# Nanobody mutations against a YdhG-like protein

The target was a YdhG-like domain-containing protein from Gammaproteobacteria.

Target sequence: MKPASVEDYIASKPPNAQQRLRELQSYLRATVAEAQDLLKWGKPALVDDGILFVYAAAKNHISLHPTPSVVAQLQNQLGSHEYSENTIKFPINEPIPSTLVTTIAELRVFEKNSLGIKWR

Starting nanobody, numbered sequentially along the chain: QLQLVESGGGLVQAGGSLRLSCTASGSTRFMGWFRQGPGKEREFVAVIFFRNGNIYYVDSVKGRFTISRDNAKNTLYLQMNSLKSEDTAVYYCAAQGLRSVSVQYWGKGTRVTVSS

The two are predicted to dock like this:
């Protein structure tokens, strides 16, 4: 049965993934308290006049999808975290890094509100 | 309510330098510079984020402009070197307060004219 909400999505995951998803959600929401938690393509998203972030759990990691421009700007600050064009990965067996996630969130919100960059 | 006061604009010859200042009346998440040239839309110039110190520039000013901040004075600076006629604009200080990410504050602007 497909989840009907972000809360149902998180609850459908194994306990360790639930913990990491709630950590990630909490850090993102601290930057964007007014954003709505919605599902997009079956995945958790934060939305405030357009998508800010999409995130999801995989078997061994949590994926965060800000935008290609955020990933490109922050490449030298990602340390050993894996990334691709629009994705940053966090190992499921480690705490979500609050400082890095806050940095990602502040830059994404700035580029949306101040530079008009839409999510993709 | 956050107040921003710019200063330092003026007339300068091409190739010259000018330093803009902007003082904020309170704490901010970021401060930055935007500019609006004659008949153009306002465009981003430079920003500094206070949490991590990250700095971001529009490509057309990289290597020529330097943004910096004096934390003790709540003052943002823009050092503009190697000025070109296309840098002629009203320069606006912008900031985001601590309460909401969707609310941005703007100064009244300071005019920079670069003569050839």
């Amino acid at each position: 049965m497909k989840p009907a909400s972000v809360e149902d999505y998180i609850a459908s995951k194994p306990p360790n993934a639930q913990q990491r998803l709630r950590e990630l959600q909490s850090y993102l929401r601290a930057t964007v308290a007014e954003a709505q938690d919605l599902l997009k393509w079956g995945k958790p998203a934060l939305v405030d006049d357009g998508i800010l972030f999409v995130y999801a759990a995989a078997k061994n990691h949590i994926s965060l999808h800000p935008t290609p421009s955020v990933v490109a700007q922050l490449q030298n600050q990602l340390g050993s975290h894996e990334y691709s064009e629009n994705t940053i990965k966090f190992p499921i067996n480690e705490p979500i890094p609050s400082t890095l996630v806050t940095t990602i969130a502040e830059l994404r919100v700035f580029e949306k509100n101040s530079l008009g960059i839409k999510w993709r | 309510q956050l107040q921003l006061v710019e200063s330092g604009g003026g007339l300068v010859q091409a190739g010259g330098s000018l330093r803009l200042s902007c003082t904020a009346s309170g704490s901010t998440r970021f401060m930055g510079w935007f500019r609006q040239g004659p008949g153009k839309e306002r465009e981003f110039v430079a920003v500094i984020f206070f949490r991590n110190g990250n700095i971001y520039y529009v490509d057309s000013v990289k290597g020529r402009f330097t943004i910096s901040r004096d934390n003790a004075k709540n003052t943002l600076y823009l050092q503009m070197n190697s000025l070109k006629s296309e840098d002629t604009a009203v320069y606006y200080c912008a900031a985001q307060g601590l309460r909401s990410v969707s609310v941005q504050y703007w100064g009244k602007g300071t005019r920079v004219t670069v003569s050839s």

All complexes were computer models, and the binding outcomes drawn from them were predictions rather than measurements.

## F30W/L98P

In the starting nanobody, F30 rested against target F110, while L98 had no consistent partner. The F30W/L98P mutant was predicted to bind far better and became the current lead. W30 still met target F110, and P98 made no stable contact. The larger indole may have covered that ring more fully, or proline may have stiffened its loop.

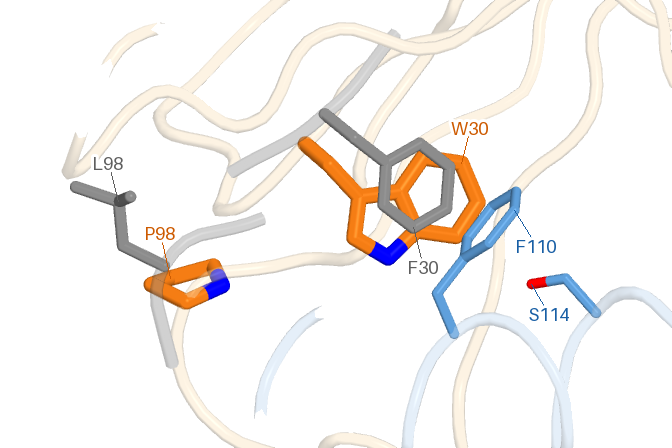
F30W/L98P beside target F110 and S114, with old side chains gray, new ones orange and target residues blue. Here and below, any dashes link polar atoms that lie close in one sampled model; some don't hold up in repeat predictions, and the text doesn't count them.

## W30R/F49T/R51E/Q104R

Binder W30 and F49 shared target F110, F49 and R51 met target E106, R51 also touched target T102, and Q104 hydrogen-bonded to target N113 and S114. Predicted binding was far worse with W30R/F49T/R51E/Q104R, and the lead was kept. No reliable pose emerged. Removing aromatic packing and placing an acid near E106 were both plausible causes.

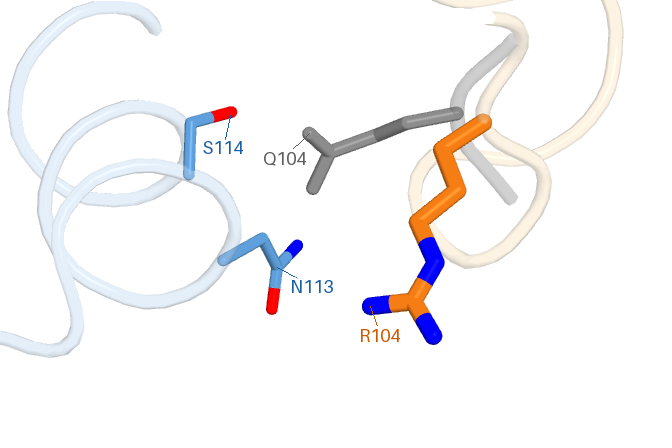
Q104R, overlaid on the lead's pose, with target N113 and S114.

## R29K/V47W/R51N/N54Q

Binder V47 lay against target F110, and R51 against target T102 and E106. R29 only grazed target A30 and T31, as N54 did target Q77 and T103. This mutant was predicted to bind far worse and was dropped. It could not be placed confidently; tryptophan may have crowded F110, and asparagine lacked arginine's reach and charge.

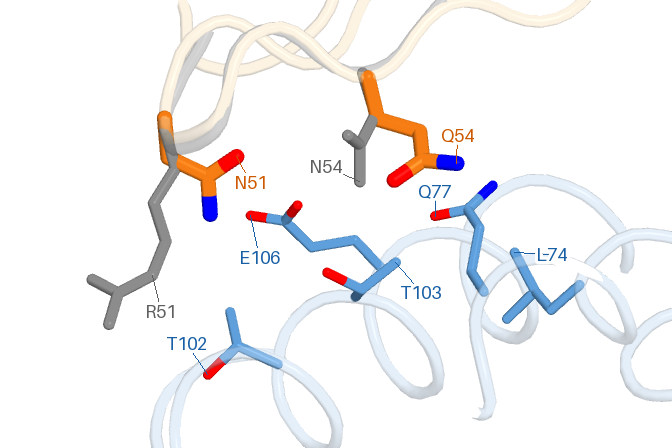
R51N/N54Q, overlaid on the lead's pose, near target Q77, T102, T103 and E106.

## R29T/F50I/I55T/V101S

Binder V101 touched target V32 and V109 and made backbone hydrogen bonds to target E34 and N113. R29 was peripheral, and F50 and I55 had no regular partners. The mutant was predicted to bind better, making it the current lead.

S101 hydrogen-bonded to target E34 and kept the backbone bond to N113, T29 grazed target E106, and I50 and T55 stayed uninvolved. Elsewhere, binder F49 gained target L107, while R51 lost its packing against E106. A small hydroxyl may have suited the acidic E34, though its effect was not isolated.

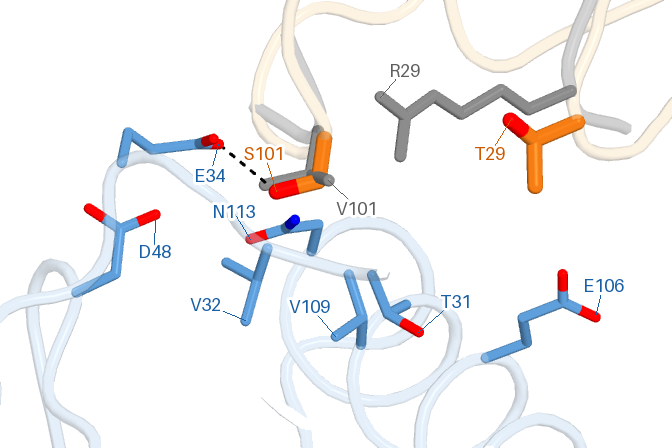
V101S and R29T with target T31, V32, E34, E106, V109 and N113.

## W30Y/V47M/F49V/R51Y

Binder W30, V47 and F49 surrounded target F110. R51 now touched target T102, hydrogen-bonded to T103 and formed a salt bridge with E106. Replacing all four gave a mutant predicted to bind far worse, so the lead stood. Its pose was uncertain, but reshaping the pocket for F110 while removing the charge opposite E106 was a likely cost.

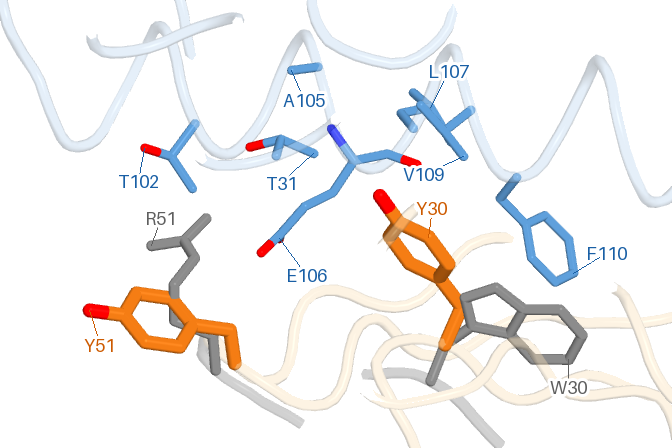
R51Y and W30Y near target T102, E106 and F110.

## W30K/N52D/Y56N/S100R

Besides the contact of binder W30 with target F110, these mutations involved N52, hydrogen-bonded to target T103; Y56, lying on target Q73 and L107; and S100, skimming target E34. The prediction was far worse binding, and none was retained. No dependable complex was obtained. Trading aromatic rings for polar side chains probably left the target's F110 and L107 poorly covered.

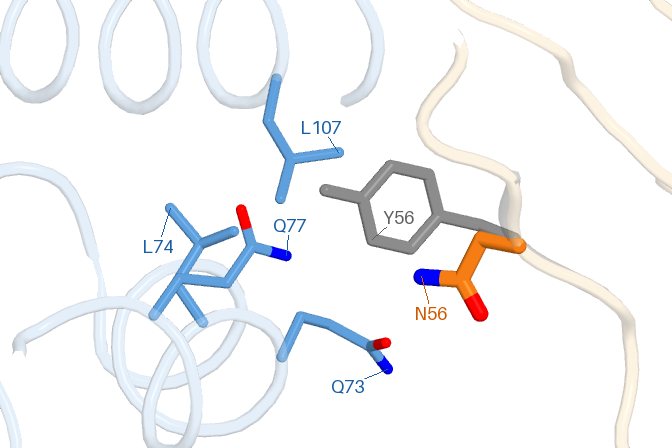
Y56N, overlaid on the lead's pose, with target Q73, L74, Q77 and L107.

## T29R/F49V/S101Y/S102H

Binder F49 spanned target E106, L107 and F110, and S101 bonded to target E34 and N113. T29 lightly touched target E106, as S102 did target E34, D48 and N113. Predicted to bind far worse, this mutant was set aside. Its placement was unresolved; valine may have left a gap, while tyrosine may have been too bulky beside E34.

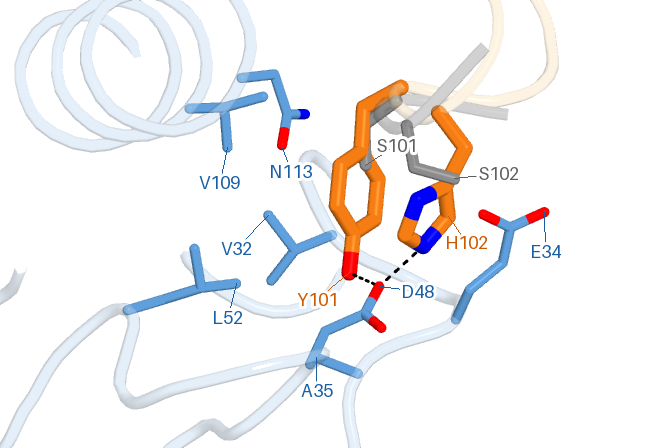
S101Y/S102H with target V32, E34, D48, V109 and N113.

## T29R/F49R/N54H/S102K

Here the F49 ring was replaced along with N54, which hydrogen-bonded to target Q77, and the lightly engaged binder residues T29 and S102. The lead stayed, as the mutant was predicted to bind far worse. There was no trustworthy pose to inspect. Although target E106 was nearby, arginine at position 49 probably suited the nonpolar L107 and F110 poorly.

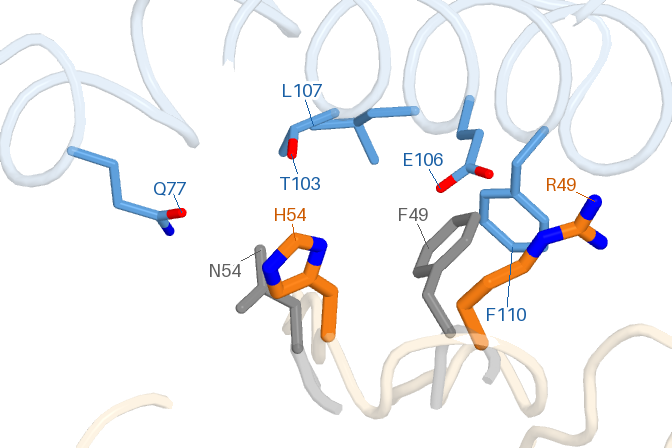
F49R/N54H near target Q77, T103, E106, L107 and F110.

## R51G/Y56R

Binder R51 engaged target T102, T103 and E106, while Y56 covered target Q73 and L107. R51G/Y56R was predicted to bind worse and was not carried forward.

The nanobody shifted, leaving G51 without a partner, while R56 formed a salt bridge with target E111 and touched L115. Binder T55 gained a backbone bond to target Q73, but N52 went from hydrogen bonding to packing at target T103, and S101 and Q104 lost their bonds to target N113. The new salt bridge apparently could not repay the disrupted network.

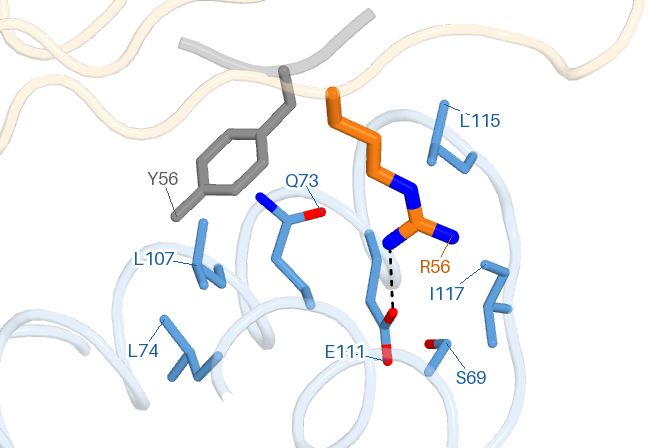
Y56R with target Q73, L107, E111 and L115.

## F49R/Y56R/S100D/S102F

Binder F49 and Y56 both leaned on target L107, and S100 and S102 both brushed target E34. With these four mutations, predicted binding became far worse, leaving the lead unchanged. The model did not settle on a pose. Two arginines around a leucine, and an aspartate near E34, may each have been unfavorable.

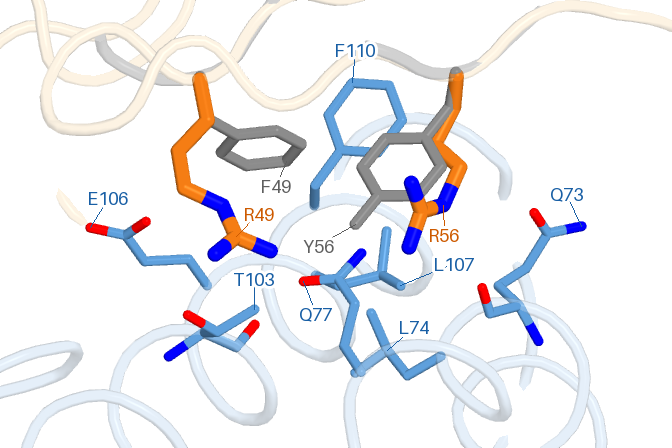
Y56R and F49R, overlaid on the lead's pose, with target Q73, E106, L107 and F110.

## W30M/F49Y

Binder W30 and F49 both met target F110, with F49 also reaching E106 and L107. W30M/F49Y was predicted to bind far worse and was discarded. Even these mild substitutions left no credible pose. Methionine lacked the indole's broad face, and the tyrosine hydroxyl may have been hard to bury; either could have been responsible.

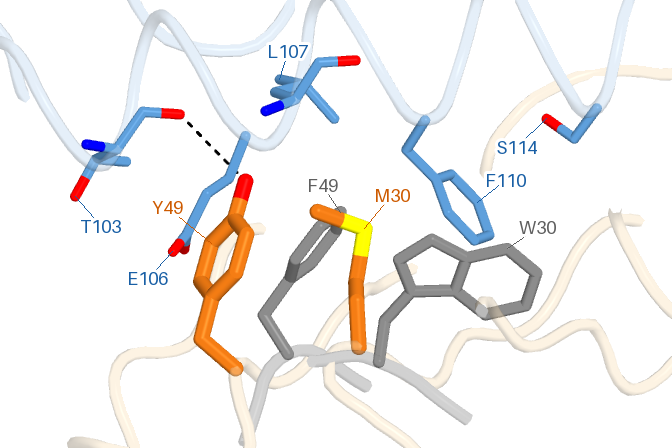
F49Y and W30M beside target E106, L107, F110 and S114.

## W30M/R51Y

This pair altered binder W30, next to target F110, and R51, the salt-bridge partner of target E106. Again the mutant was predicted to bind far worse, and the lead held. Its position was indeterminate, suggesting that keeping F49 could not offset losing both the indole and the positive charge.

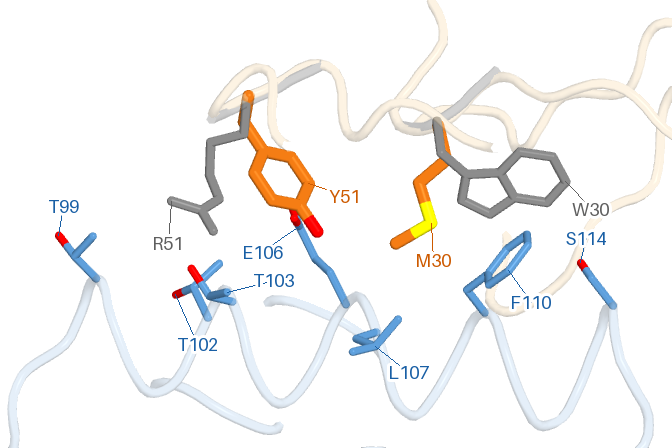
R51Y and W30M, overlaid on the lead's pose, with target T102, T103, E106 and F110.

## W30H/N52Y/N54T/Q104S

Binder W30 contacted target F110, while N52, N54 and Q104 hydrogen-bonded to target T103, Q77, and N113 plus S114, respectively. Far worse binding was predicted, so the mutations were dropped.

In a shifted pose, H30 still met target F110, now joined by Y56. Y52 lay on target T99 and T102, and T54 on target T103 and L107. S104 lost contact, and binder R51 lost its bond to T103. The added packing seemingly did not replace the hydrogen bonds.

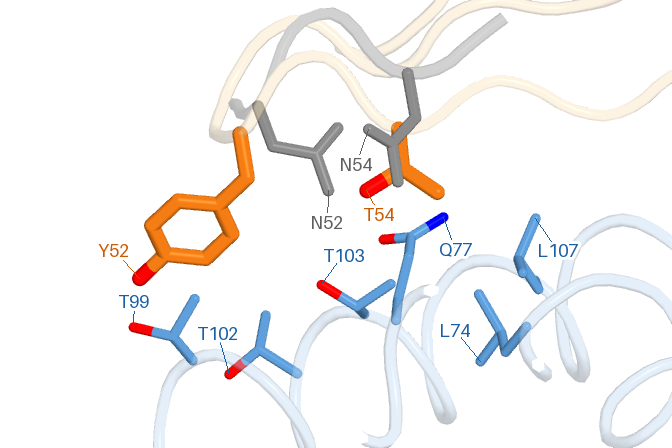
N54T and N52Y near target Q77, T99, T102, T103 and L107.

## T29R/W30F/S100G/S101T

Binder W30 sat on target F110 and S101 bonded to target E34 and N113, whereas T29 and S100 made only glancing contacts. This mutant was predicted to bind far worse than the lead, which remained.

R29 touched target T31 and bonded to its backbone, F30 kept F110, and R51 regained packing on target E106. G100 merely skimmed target T31 and V32, as T101 did E34 and N113. The smaller ring, the lost serine bonds or a more flexible loop could have explained the decline.

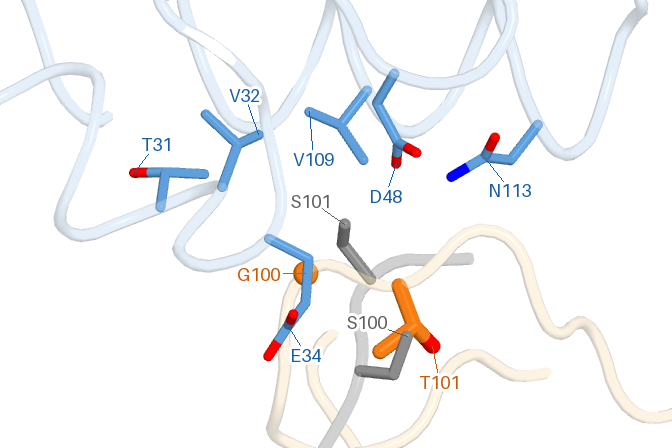
S101T and S100G with target T31, V32, E34 and N113.

## T29S/W30Y/P98L/S100I

Binder W30 packed against target F110, T29 and S100 grazed target E106 and E34, respectively, and P98 had no lasting contact. The combination was predicted to bind far worse and was not kept.

Y30 retained F110 and hydrogen-bonded to target S114, which binder F34 also reached. I100 met target T31, E106 and V109, S29 and L98 had no stable partners, and Q104 lost its bond to the target N113 backbone. These contacts, mostly gains, did not explain so large a decline.

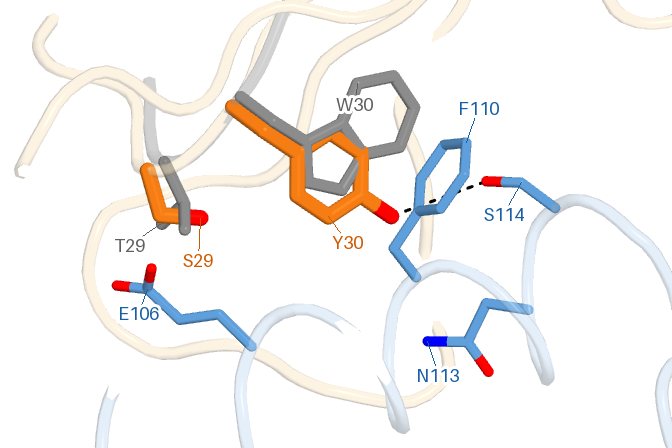
W30Y and T29S with target E106, F110, N113 and S114.

## G97N/S100I/V103K/Q104M

Binder Q104 hydrogen-bonded to target S114 and the N113 backbone, S100 brushed target E34, and G97 and V103 had no consistent contacts. The mutant was predicted to bind better and took over as the current lead.

M104 packed against N113 and S114, I100 grazed target A33 and E34, and N97 and K103 stayed uninvolved. Binder F34 gained S114, and Q96 gained packing and a hydrogen bond with N113, although S101 lost its backbone bond there. The benefit may have come from the loop resettling as a whole.

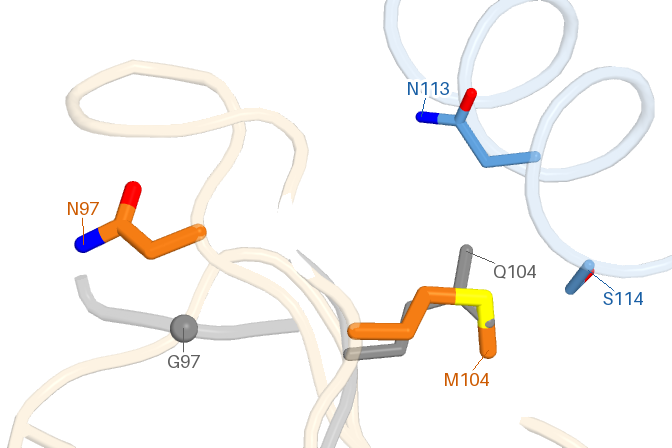
Q104M and G97N beside target N113 and S114.

## F49V/I100V

Binder F49 bridged target E106, L107 and F110, while I100 scarcely reached target A33 and E34. F49V/I100V was predicted to bind far worse, and the lead was retained. V100 kept the same faint contacts, but V49 had no stable partner. Binder T29 also lost its packing on E106, and N52 its bond to target T103. Losing the ring was the likelier cause, though it was not tested alone.

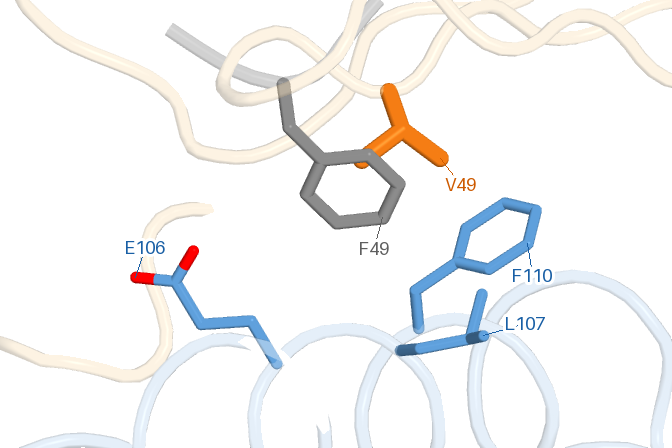
F49V with target E106, L107 and F110.

## R29T/F30W/F50I/I55T/G97N/L98P/S100I/V101S/V103K/Q104M

The best design combined these mutations and was predicted to bind far better than the starting nanobody, with a confidently modeled interface.

Final sequence: QLQLVESGGGLVQAGGSLRLSCTASGSTTWMGWFRQGPGKEREFVAVIFIRNGNTYYVDSVKGRFTISRDNAKNTLYLQMNSLKSEDTAVYYCAAQNPRISSKMYWGKGTRVTVSS

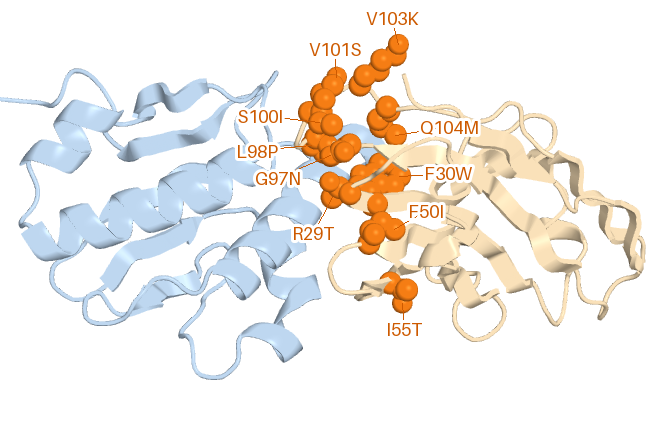
The final complex, with the target pale blue, the binder pale orange and side chains differing from the start as orange spheres.

The predictions favored a hydrophobic cradle for target F110, built from binder W30, F44, V47 and F49, with F49 and Y56 covering target L107. Beside it, they favored a long, positive R51 opposite target E106, and the amides of N52 and N54 bonding to target T103 and Q77.

In the final model, the binder's small polar S101 and S102 bonded to target E34, and S102 also to target D48. Binder R99 formed a salt bridge with target E106, P98 met target A33 and V109, and Q96 and M104 engaged target N113. The long side chains of glutamine and methionine were both accommodated at binder position 104.

The predictions argued against shrinking or charging the cradle, or exchanging the hydrogen bonds around target T103 for bulk. Every mutant that replaced binder W30, F49, R51 or Y56 was predicted to bind worse, usually far worse, although mutations always came in groups and individual contributions remained inferences.